# Mutating a minibinder against YbeD

The target is the proposed lipoate regulatory protein YbeD from Sandaracinus amylolyticus.

Target sequence: MIRAGARYDHLMSNARPTLTYPLEWEYRVIGADEADLRSAIVTVMGSRAHSVAEPRRSREGRWISLHVVLIVHTEQERDDLHRELVAHPAVRLVM

Starting minibinder: MSEELERFAREAYNNAVEEFFKKIDEEDDPSALIDFVLREVAASIFEEYGLDESEFDKRLNELREFILENSFGIVSSGMIALFFSSIL

In silico complex, binder last:
Amino acid sequence: MIRAGARYDHLMSNARPTLTYPLEWEYRVIGADEADLRSAIVTVMGSRAHSVAEPRRSREGRWISLHVVLIVHTEQERDDLHRELVAHPAVRLVM
Amino acid sequence: MSEELERFAREAYNNAVEEFFKKIDEEDDPSALIDFVLREVAASIFEEYGLDESEFDKRLNELREFILENSFGIVSSGMIALFFSSIL
Repeated sequence: MIRAGARYDHLMSNARPTLTYPLEWEYRVIGADEADLRSAIVTVMGSRAHSVAEPRRSREGRWISLHVVLIVHTEQERDDLHRELVAHPAVRLVM
Repeated sequence: MSEELERFAREAYNNAVEEFFKKIDEEDDPSALIDFVLREVAASIFEEYGLDESEFDKRLNELREFILENSFGIVSSGMIALFFSSIL
């Protein structure tokens, strides 16, 4: 549906910007325990090649962030990995 | 999409994450990081590119919707840059 005003088209059109696959994708996986987070990442990634950067810890160490990088081959794969990471008990937040 | 915009957004994103992690121990739910990053990166882009600040809240809401529709709610510097490339 076309709204009043001439400047709306780029957000209301079918020509939305999209990503081209395969591409390098990143997740920041956040939780309370580094070993449990690393185990979660291994489980979710399966046989997929990936890298995990040095952990970042919050100032008092309550929260840990792991930066995971891999090549994803489709949008569905990207979304499936996100969903599986979010669902893992060790994972508090994925971004 | 402009490589300069993508690099700027990536730097702003990483800085926002670092700033939040200085305070995250006070949060029982770290999901506040998501919106903090969106707001900080959007604000940085508004400042750098001279966008009309009276439109900030509207554009921030549009960015939130864009992220939900195009990345399953995953906030990444690439998706933020992609959004802004469509209006810059």

All structures and binding outcomes here are computational estimates, and none has been measured.

## Glu62→Asp

Glu62→Asp, in the binder's third helix, leaves predicted affinity about the same. The glutamate has no steady contact with the target, and the shorter aspartate only grazes target Leu11. The starting design remains the incumbent.

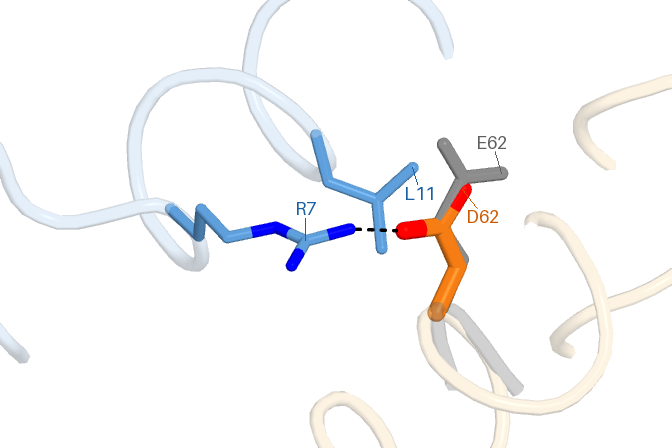
Glu62→Asp near target Arg7 and Leu11, with the old side chain gray, the new one orange and target residues blue. In every panel, a dashed line is a polar contact in that particular model; only those that persist from model to model count as bonds in the text.

## Ser86→Leu

With Ser86→Leu in the fourth helix, computed binding holds level. Leucine packs against target Pro17, which serine only brushes, and binder Asp25 gains packing on target Arg62. These additions bring no clear benefit, and serine stays.

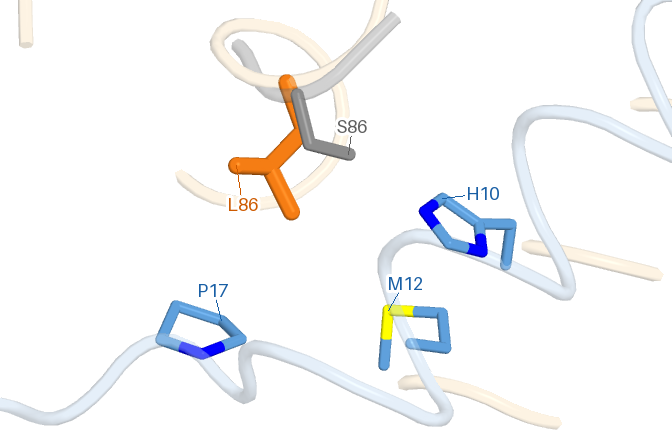
Ser86→Leu with target His10, Met12 and Pro17.

## Leu33→Gln

The predicted effect of Leu33→Gln, in the second helix, is neutral. The polar glutamine gives up leucine's packing on target Leu93 and Met95. However, binder Phe20 and Ile34 now reach Met95, so neighboring side chains may compensate. The incumbent is unchanged.

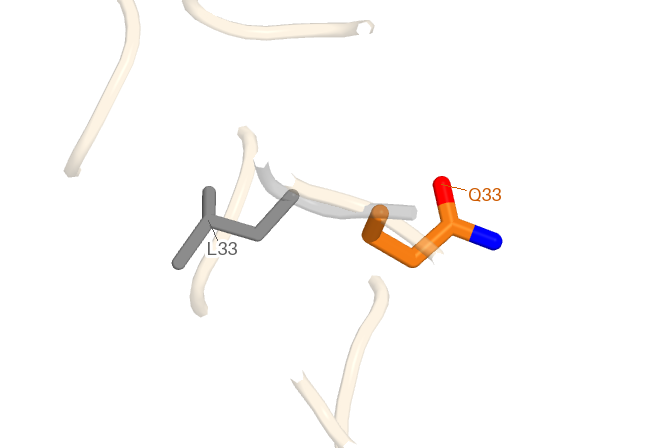
Leu33→Gln, with the old binder laid onto the new pose and no target residue close enough to draw.

## Val17→Ile

Val17→Ile, in the first helix, is expected to bind about as well as the incumbent. Both branched side chains rest against target Arg28, so the extra carbon seems tolerated but unnecessary. Valine is retained.

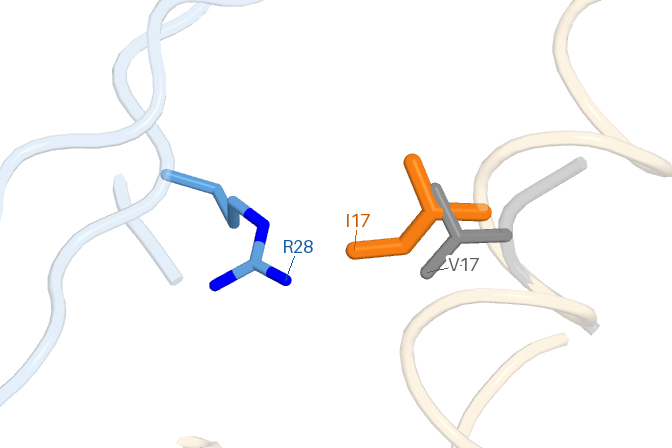
Val17→Ile beside target Arg28.

## Leu33→Phe and Leu82→Met

Combining Leu33→Phe with Leu82→Met in the fourth helix lowers predicted affinity. Phe33 keeps the packing on target Leu93 and Met95, while Met82 retains target Pro17 and adds Leu19.

The losses lie elsewhere: binder Ile24 and Asp25 stop packing on target Ser58, and binder Glu27 loses its backbone hydrogen bond to target Arg62. The new side chains may disturb the fit along that loop, but neither can be blamed individually. Both are discarded.

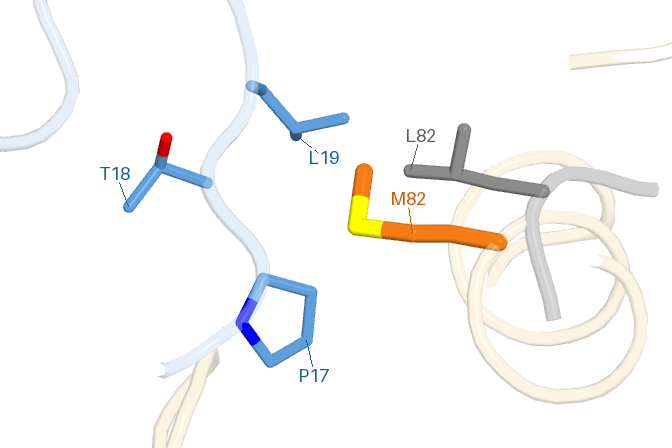
Leu82→Met with target Pro17, Thr18 and Leu19.

## Glu69→Asp

Computed binding barely moves with Glu69→Asp in the third helix. Glutamate forms a salt bridge with target Arg16, which the shorter aspartate scarcely reaches. That charge pair apparently contributes little, as is common where water competes for charged groups. The incumbent stands.

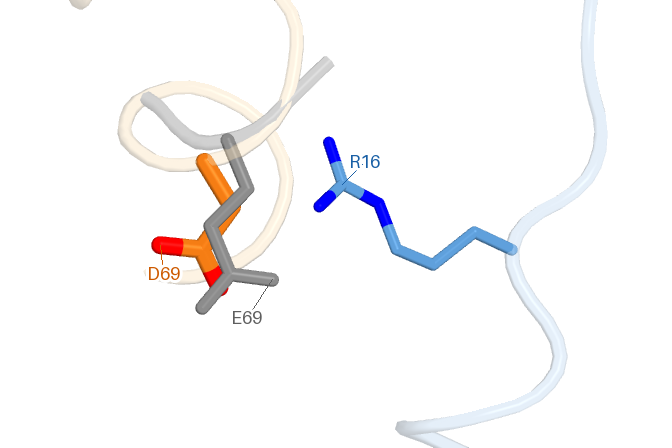
Glu69→Asp beside target Arg16.

## Asp25→Arg and Leu82→Val

The variant carrying Asp25→Arg, at the end of the first helix, and Leu82→Val is expected to be a weaker binder. Asp25 hydrogen-bonds to target Ser58 and to the backbone of Arg59, Glu60 and Arg62. Arginine makes only glancing contact with this loop, and binder Asp28 also loses its salt bridge to target Arg62. Val82, meanwhile, no longer reaches target Pro17.

Reversing the charge might look attractive, since Asp25 sits near the negative target Glu60, but arginine cannot replace a carboxylate as a hydrogen-bond acceptor. Either mutation could account for the decline, and neither is kept.

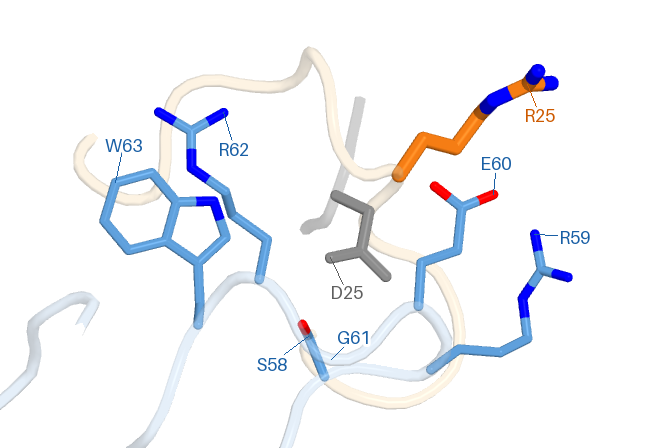
Asp25→Arg against the target loop from Ser58 to Trp63.

## Gly78→Glu and Ser86→Met

Computed binding goes up when Gly78→Glu and Ser86→Met are made together in the fourth helix. Glycine has no steady target contact, whereas glutamate packs on target Leu19 and Trp25, presumably through the nonpolar part of its side chain. Met86 packs on target Leu11 and Pro17, where serine only brushes the proline.

Both mutations cover more hydrophobic surface, and replacing glycine may also steady the helix. The earlier neutral result for Leu86 suggests that reaching Pro17 is not enough, but it does not reveal which mutation matters here. This variant becomes the incumbent.

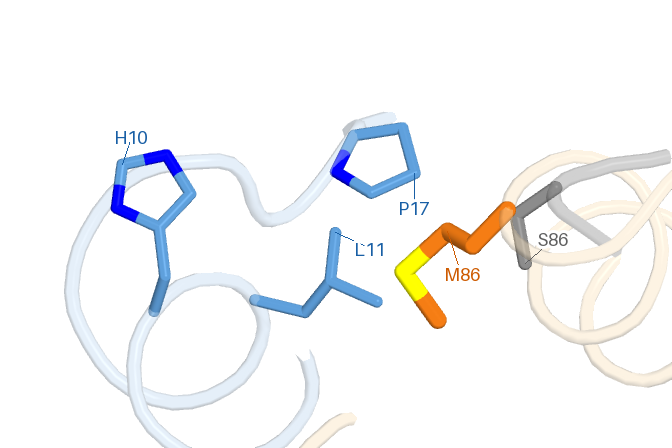
Ser86→Met with target His10, Leu11 and Pro17.

## Val75→Leu

Val75→Leu, in the loop before the fourth helix, has a negative predicted effect. Both side chains make only marginal contact with target Met95. Elsewhere, binder Met86 loses target Leu11 while binder Ile74 gains target Asp79. These small shifts do not clearly explain the decline, and valine stays.

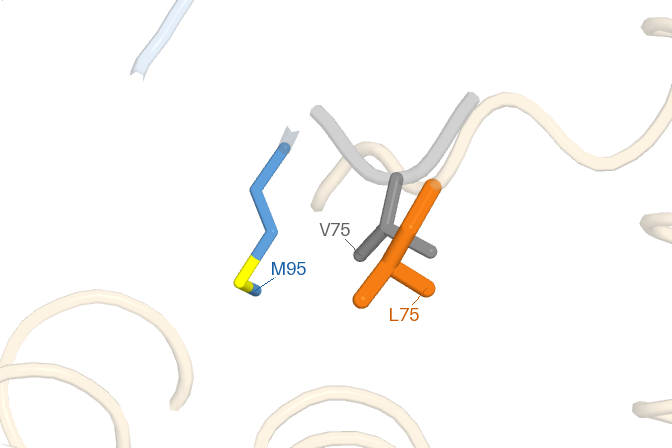
Val75→Leu near target Met95.

## Asp25→Leu and Ser71→Asn

Predicted affinity is lower for Asp25→Leu paired with the loop mutation Ser71→Asn. Leucine's side chain cannot form hydrogen bonds, and it merely skims target Arg59 and Trp63. Binder Ile24 and Glu27 also lose backbone hydrogen bonds to target Trp63 and Arg62, respectively. Asn71 gives up only faint contacts with target Arg78 and Asp79.

Like Arg25, Leu25 dismantles the network around the target loop. This points to an anchoring role for aspartate, although a second mutation complicates both comparisons. The pair is dropped.

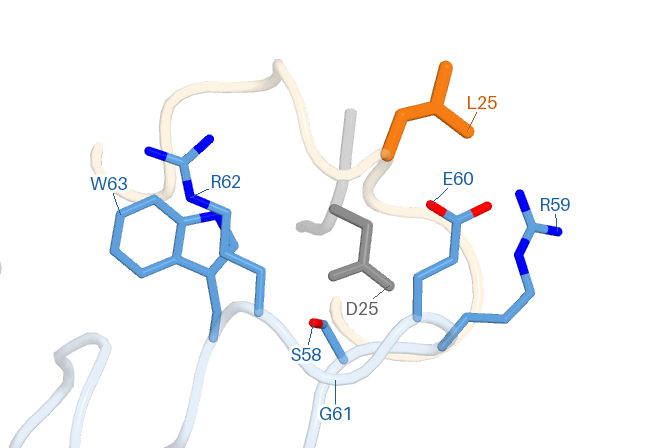
Asp25→Leu against the target loop from Ser58 to Trp63.

## Glu27→His

Glu27→His, in the loop after the first helix, makes no appreciable difference to computed binding. The backbone hydrogen bond to target Trp63 survives, while the one to Arg62 is lost. Because this position engages the target through its main chain, side-chain identity may matter little. Glutamate remains.

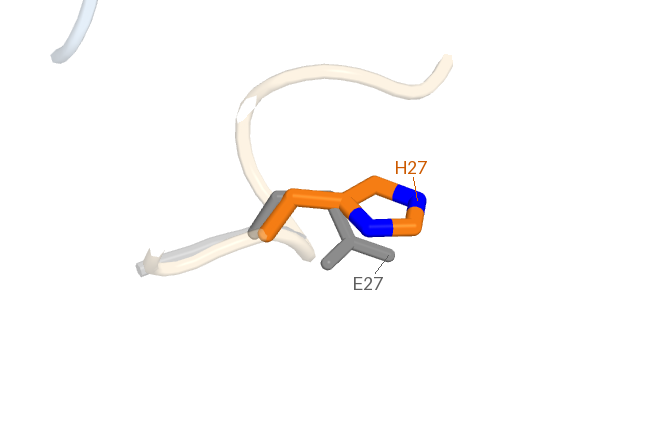
Glu27→His, with no target residue close enough to draw.

## Phe21→Trp

With Phe21→Trp in the first helix, the design is expected to be a stronger binder. Phenylalanine packs on target Arg56, Arg57, Ser58 and Ser65. Tryptophan keeps these partners, extends to Ile30, Trp63 and Ile64, and hydrogen-bonds to the backbone of Arg57.

The indole ring offers both a broader surface and an NH donor, which probably suits a site combining hydrophobic side chains with an available backbone carbonyl. Trp21 joins the incumbent.

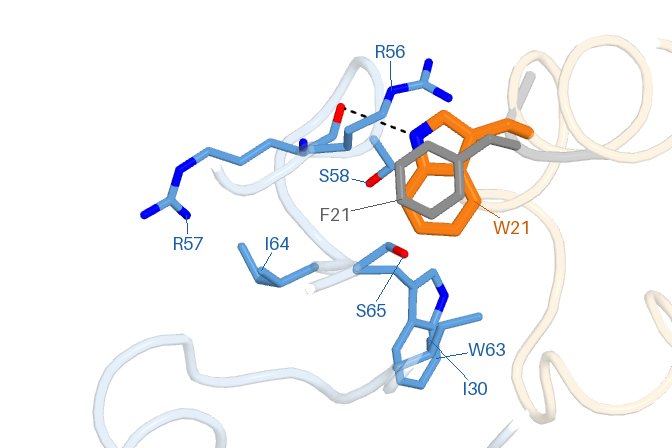
Phe21→Trp among target Ile30, Arg56, Arg57, Ser58, Trp63, Ile64 and Ser65.

## Val37→Ser

Computed binding goes down sharply with Val37→Ser in the second helix. Valine packs on target Met95, whereas the smaller, polar serine makes no steady contact. The whole pose shifts: binder Ser76 and Glu78 lose target Trp25, and binder Ile74 loses target Arg78.

Such distant effects suggest that Val37 helps seat the binder, perhaps by supporting its helical core as well as touching Met95. The incumbent keeps valine.

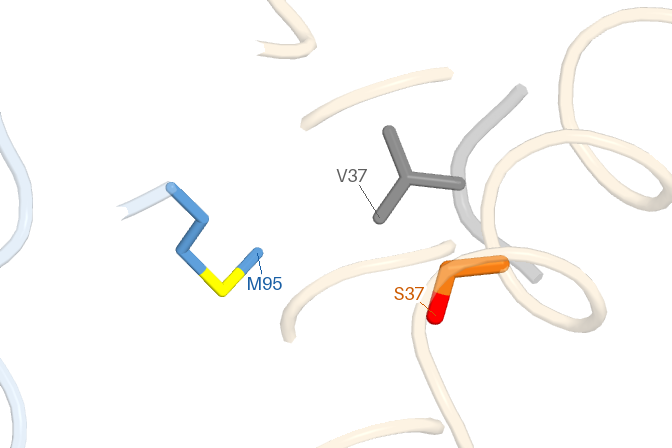
Val37→Ser near target Met95.

## Ile74→Gln

The predicted effect of Ile74→Gln, in the loop before the fourth helix, is positive. Isoleucine packs on target Trp25, Arg78 and His82. Glutamine gives up Arg78 but keeps the others and adds Tyr27 and Met95. It also hydrogen-bonds to Trp25 and to the backbone of Glu26 and Met95.

Although aromatic residues line this site, it also holds polar groups that isoleucine's side chain cannot satisfy. An amide can both donate and accept hydrogen bonds, which likely explains the gain. Gln74 is carried forward.

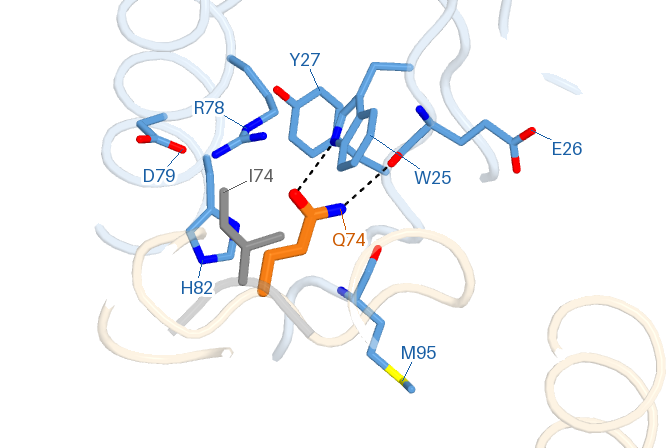
Ile74→Gln with target Trp25, Glu26, Tyr27, Arg78, His82 and Met95.

## Glu55→Leu and Glu62→Gln

Together, Glu55→Leu and Glu62→Gln in the third helix leave predicted affinity essentially unchanged. Position 55 has no steady target contact with either side chain. In this incumbent Glu62 packs on target Tyr8, and glutamine does likewise. Neither mutation is adopted.

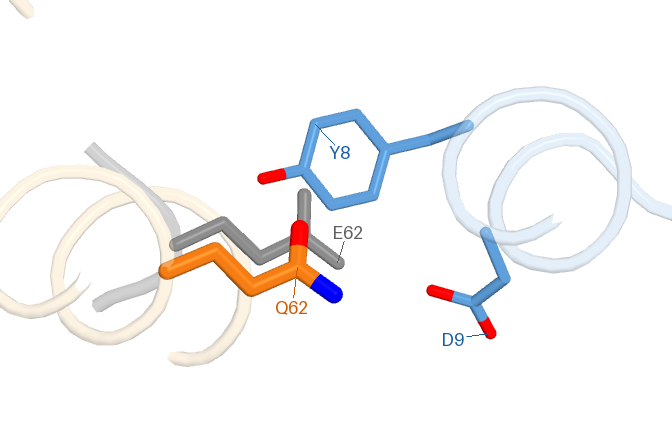
Glu62→Gln near target Tyr8 and Asp9.

## Trp21→Phe and Asn70→His

Trp21→Phe, combined with Asn70→His at the end of the third helix, is expected to weaken binding. Phenylalanine loses the hydrogen bond to the backbone of target Arg57, along with packing on Arg57, Ile30, Trp63 and Ile64. His70 preserves asparagine's interactions with target Arg16 and Arg78.

Since tryptophan alone raised predicted affinity earlier, its removal is the likelier cause, though histidine is not tested separately. The incumbent is retained.

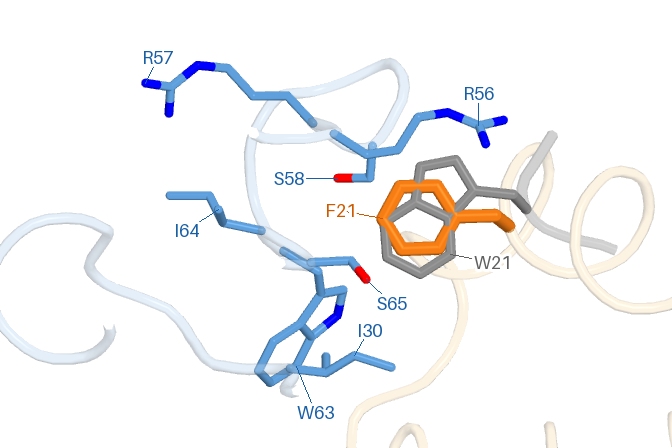
Trp21→Phe among target Ile30, Arg56, Arg57, Ser58, Trp63, Ile64 and Ser65.

## Glu62→Gln

On its own, Glu62→Gln has a neutral predicted effect. The similarly shaped side chains both pack on target Tyr8, so the negative charge appears dispensable. Glutamate stays.

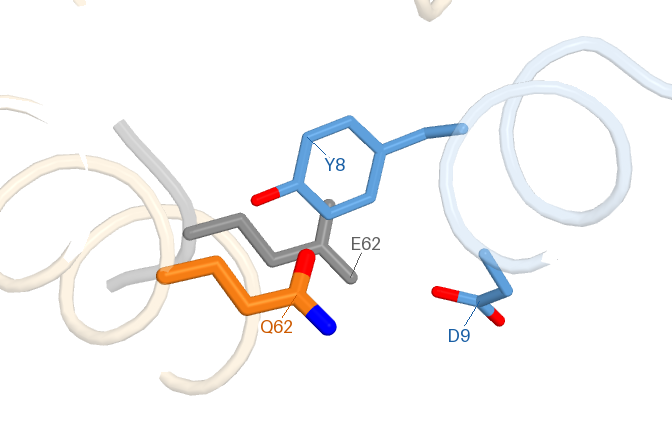
Glu62→Gln beside target Tyr8 and Asp9.

## Lys58→Glu

Computed binding stays level with Lys58→Glu in the third helix. Neither side chain holds a steady contact with the target, which probably explains why even a charge reversal is tolerated. The incumbent keeps lysine.

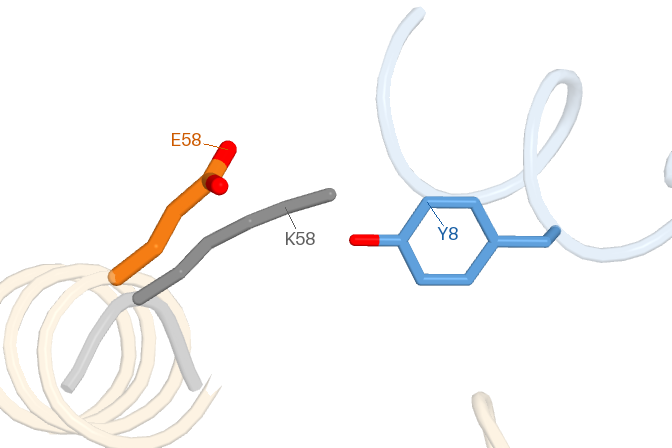
Lys58→Glu near target Tyr8.

## Tyr13→Phe

Tyr13→Phe, in the first helix, gives much the same predicted affinity. Both rings pack on target Arg28 and Met95, suggesting that the hydroxyl adds little. Tyrosine is retained.

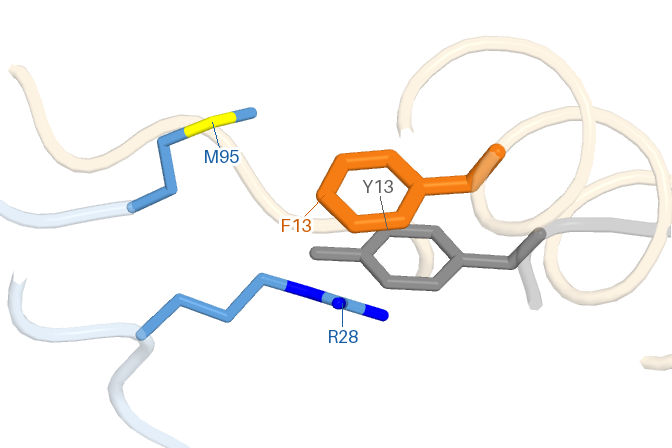
Tyr13→Phe with target Arg28 and Met95.

## The final design

The best design overall carries Phe21→Trp, Ile74→Gln, Gly78→Glu and Ser86→Met. It is expected to be a much stronger binder than the starting design, and its interface is modelled with confidence.

Final sequence: MSEELERFAREAYNNAVEEFWKKIDEEDDPSALIDFVLREVAASIFEEYGLDESEFDKRLNELREFILENSFGQVSSEMIALFFSMIL

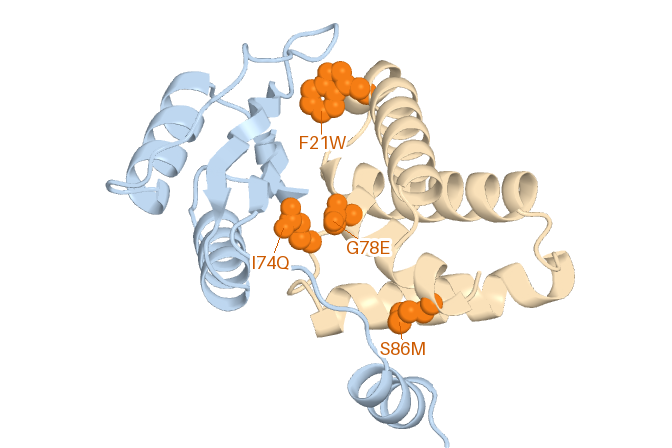
The final complex, with the target pale blue, the binder pale orange and the side chains that differ from the start as orange spheres.

## What the predictions favor for YbeD

The predictions favor side chains that combine packing with hydrogen bonds to the target's backbone. At binder position 21, tryptophan spans target Ile30 and Trp63 while bonding to Arg57. At position 74, glutamine fits among target Trp25, Tyr27 and His82 while bonding to Glu26 and Met95. Aspartate appears well suited to position 25, where it ties down the target loop from Ser58 to Arg62, although the evidence comes from paired mutations.

Hydrophobic support is also favored, above all binder Val37 against target Met95. Glu78 and Met86 help as a pair in the predictions, covering target Trp25, Met12 and Pro17 in the final model. Binder positions 13, 17, 27, 58, 62 and 69 tolerate the substitutions tried, as does 33 with glutamine.

The clearest change to avoid is a small polar residue at binder position 37. The predictions also disfavor leucine at 75 and, less certainly, arginine or leucine at 25 and the pairing of Phe33 with Met82. Extra bulk is no general recipe here: it seems most useful where it reaches new target surface and leaves the existing hydrogen bonds intact.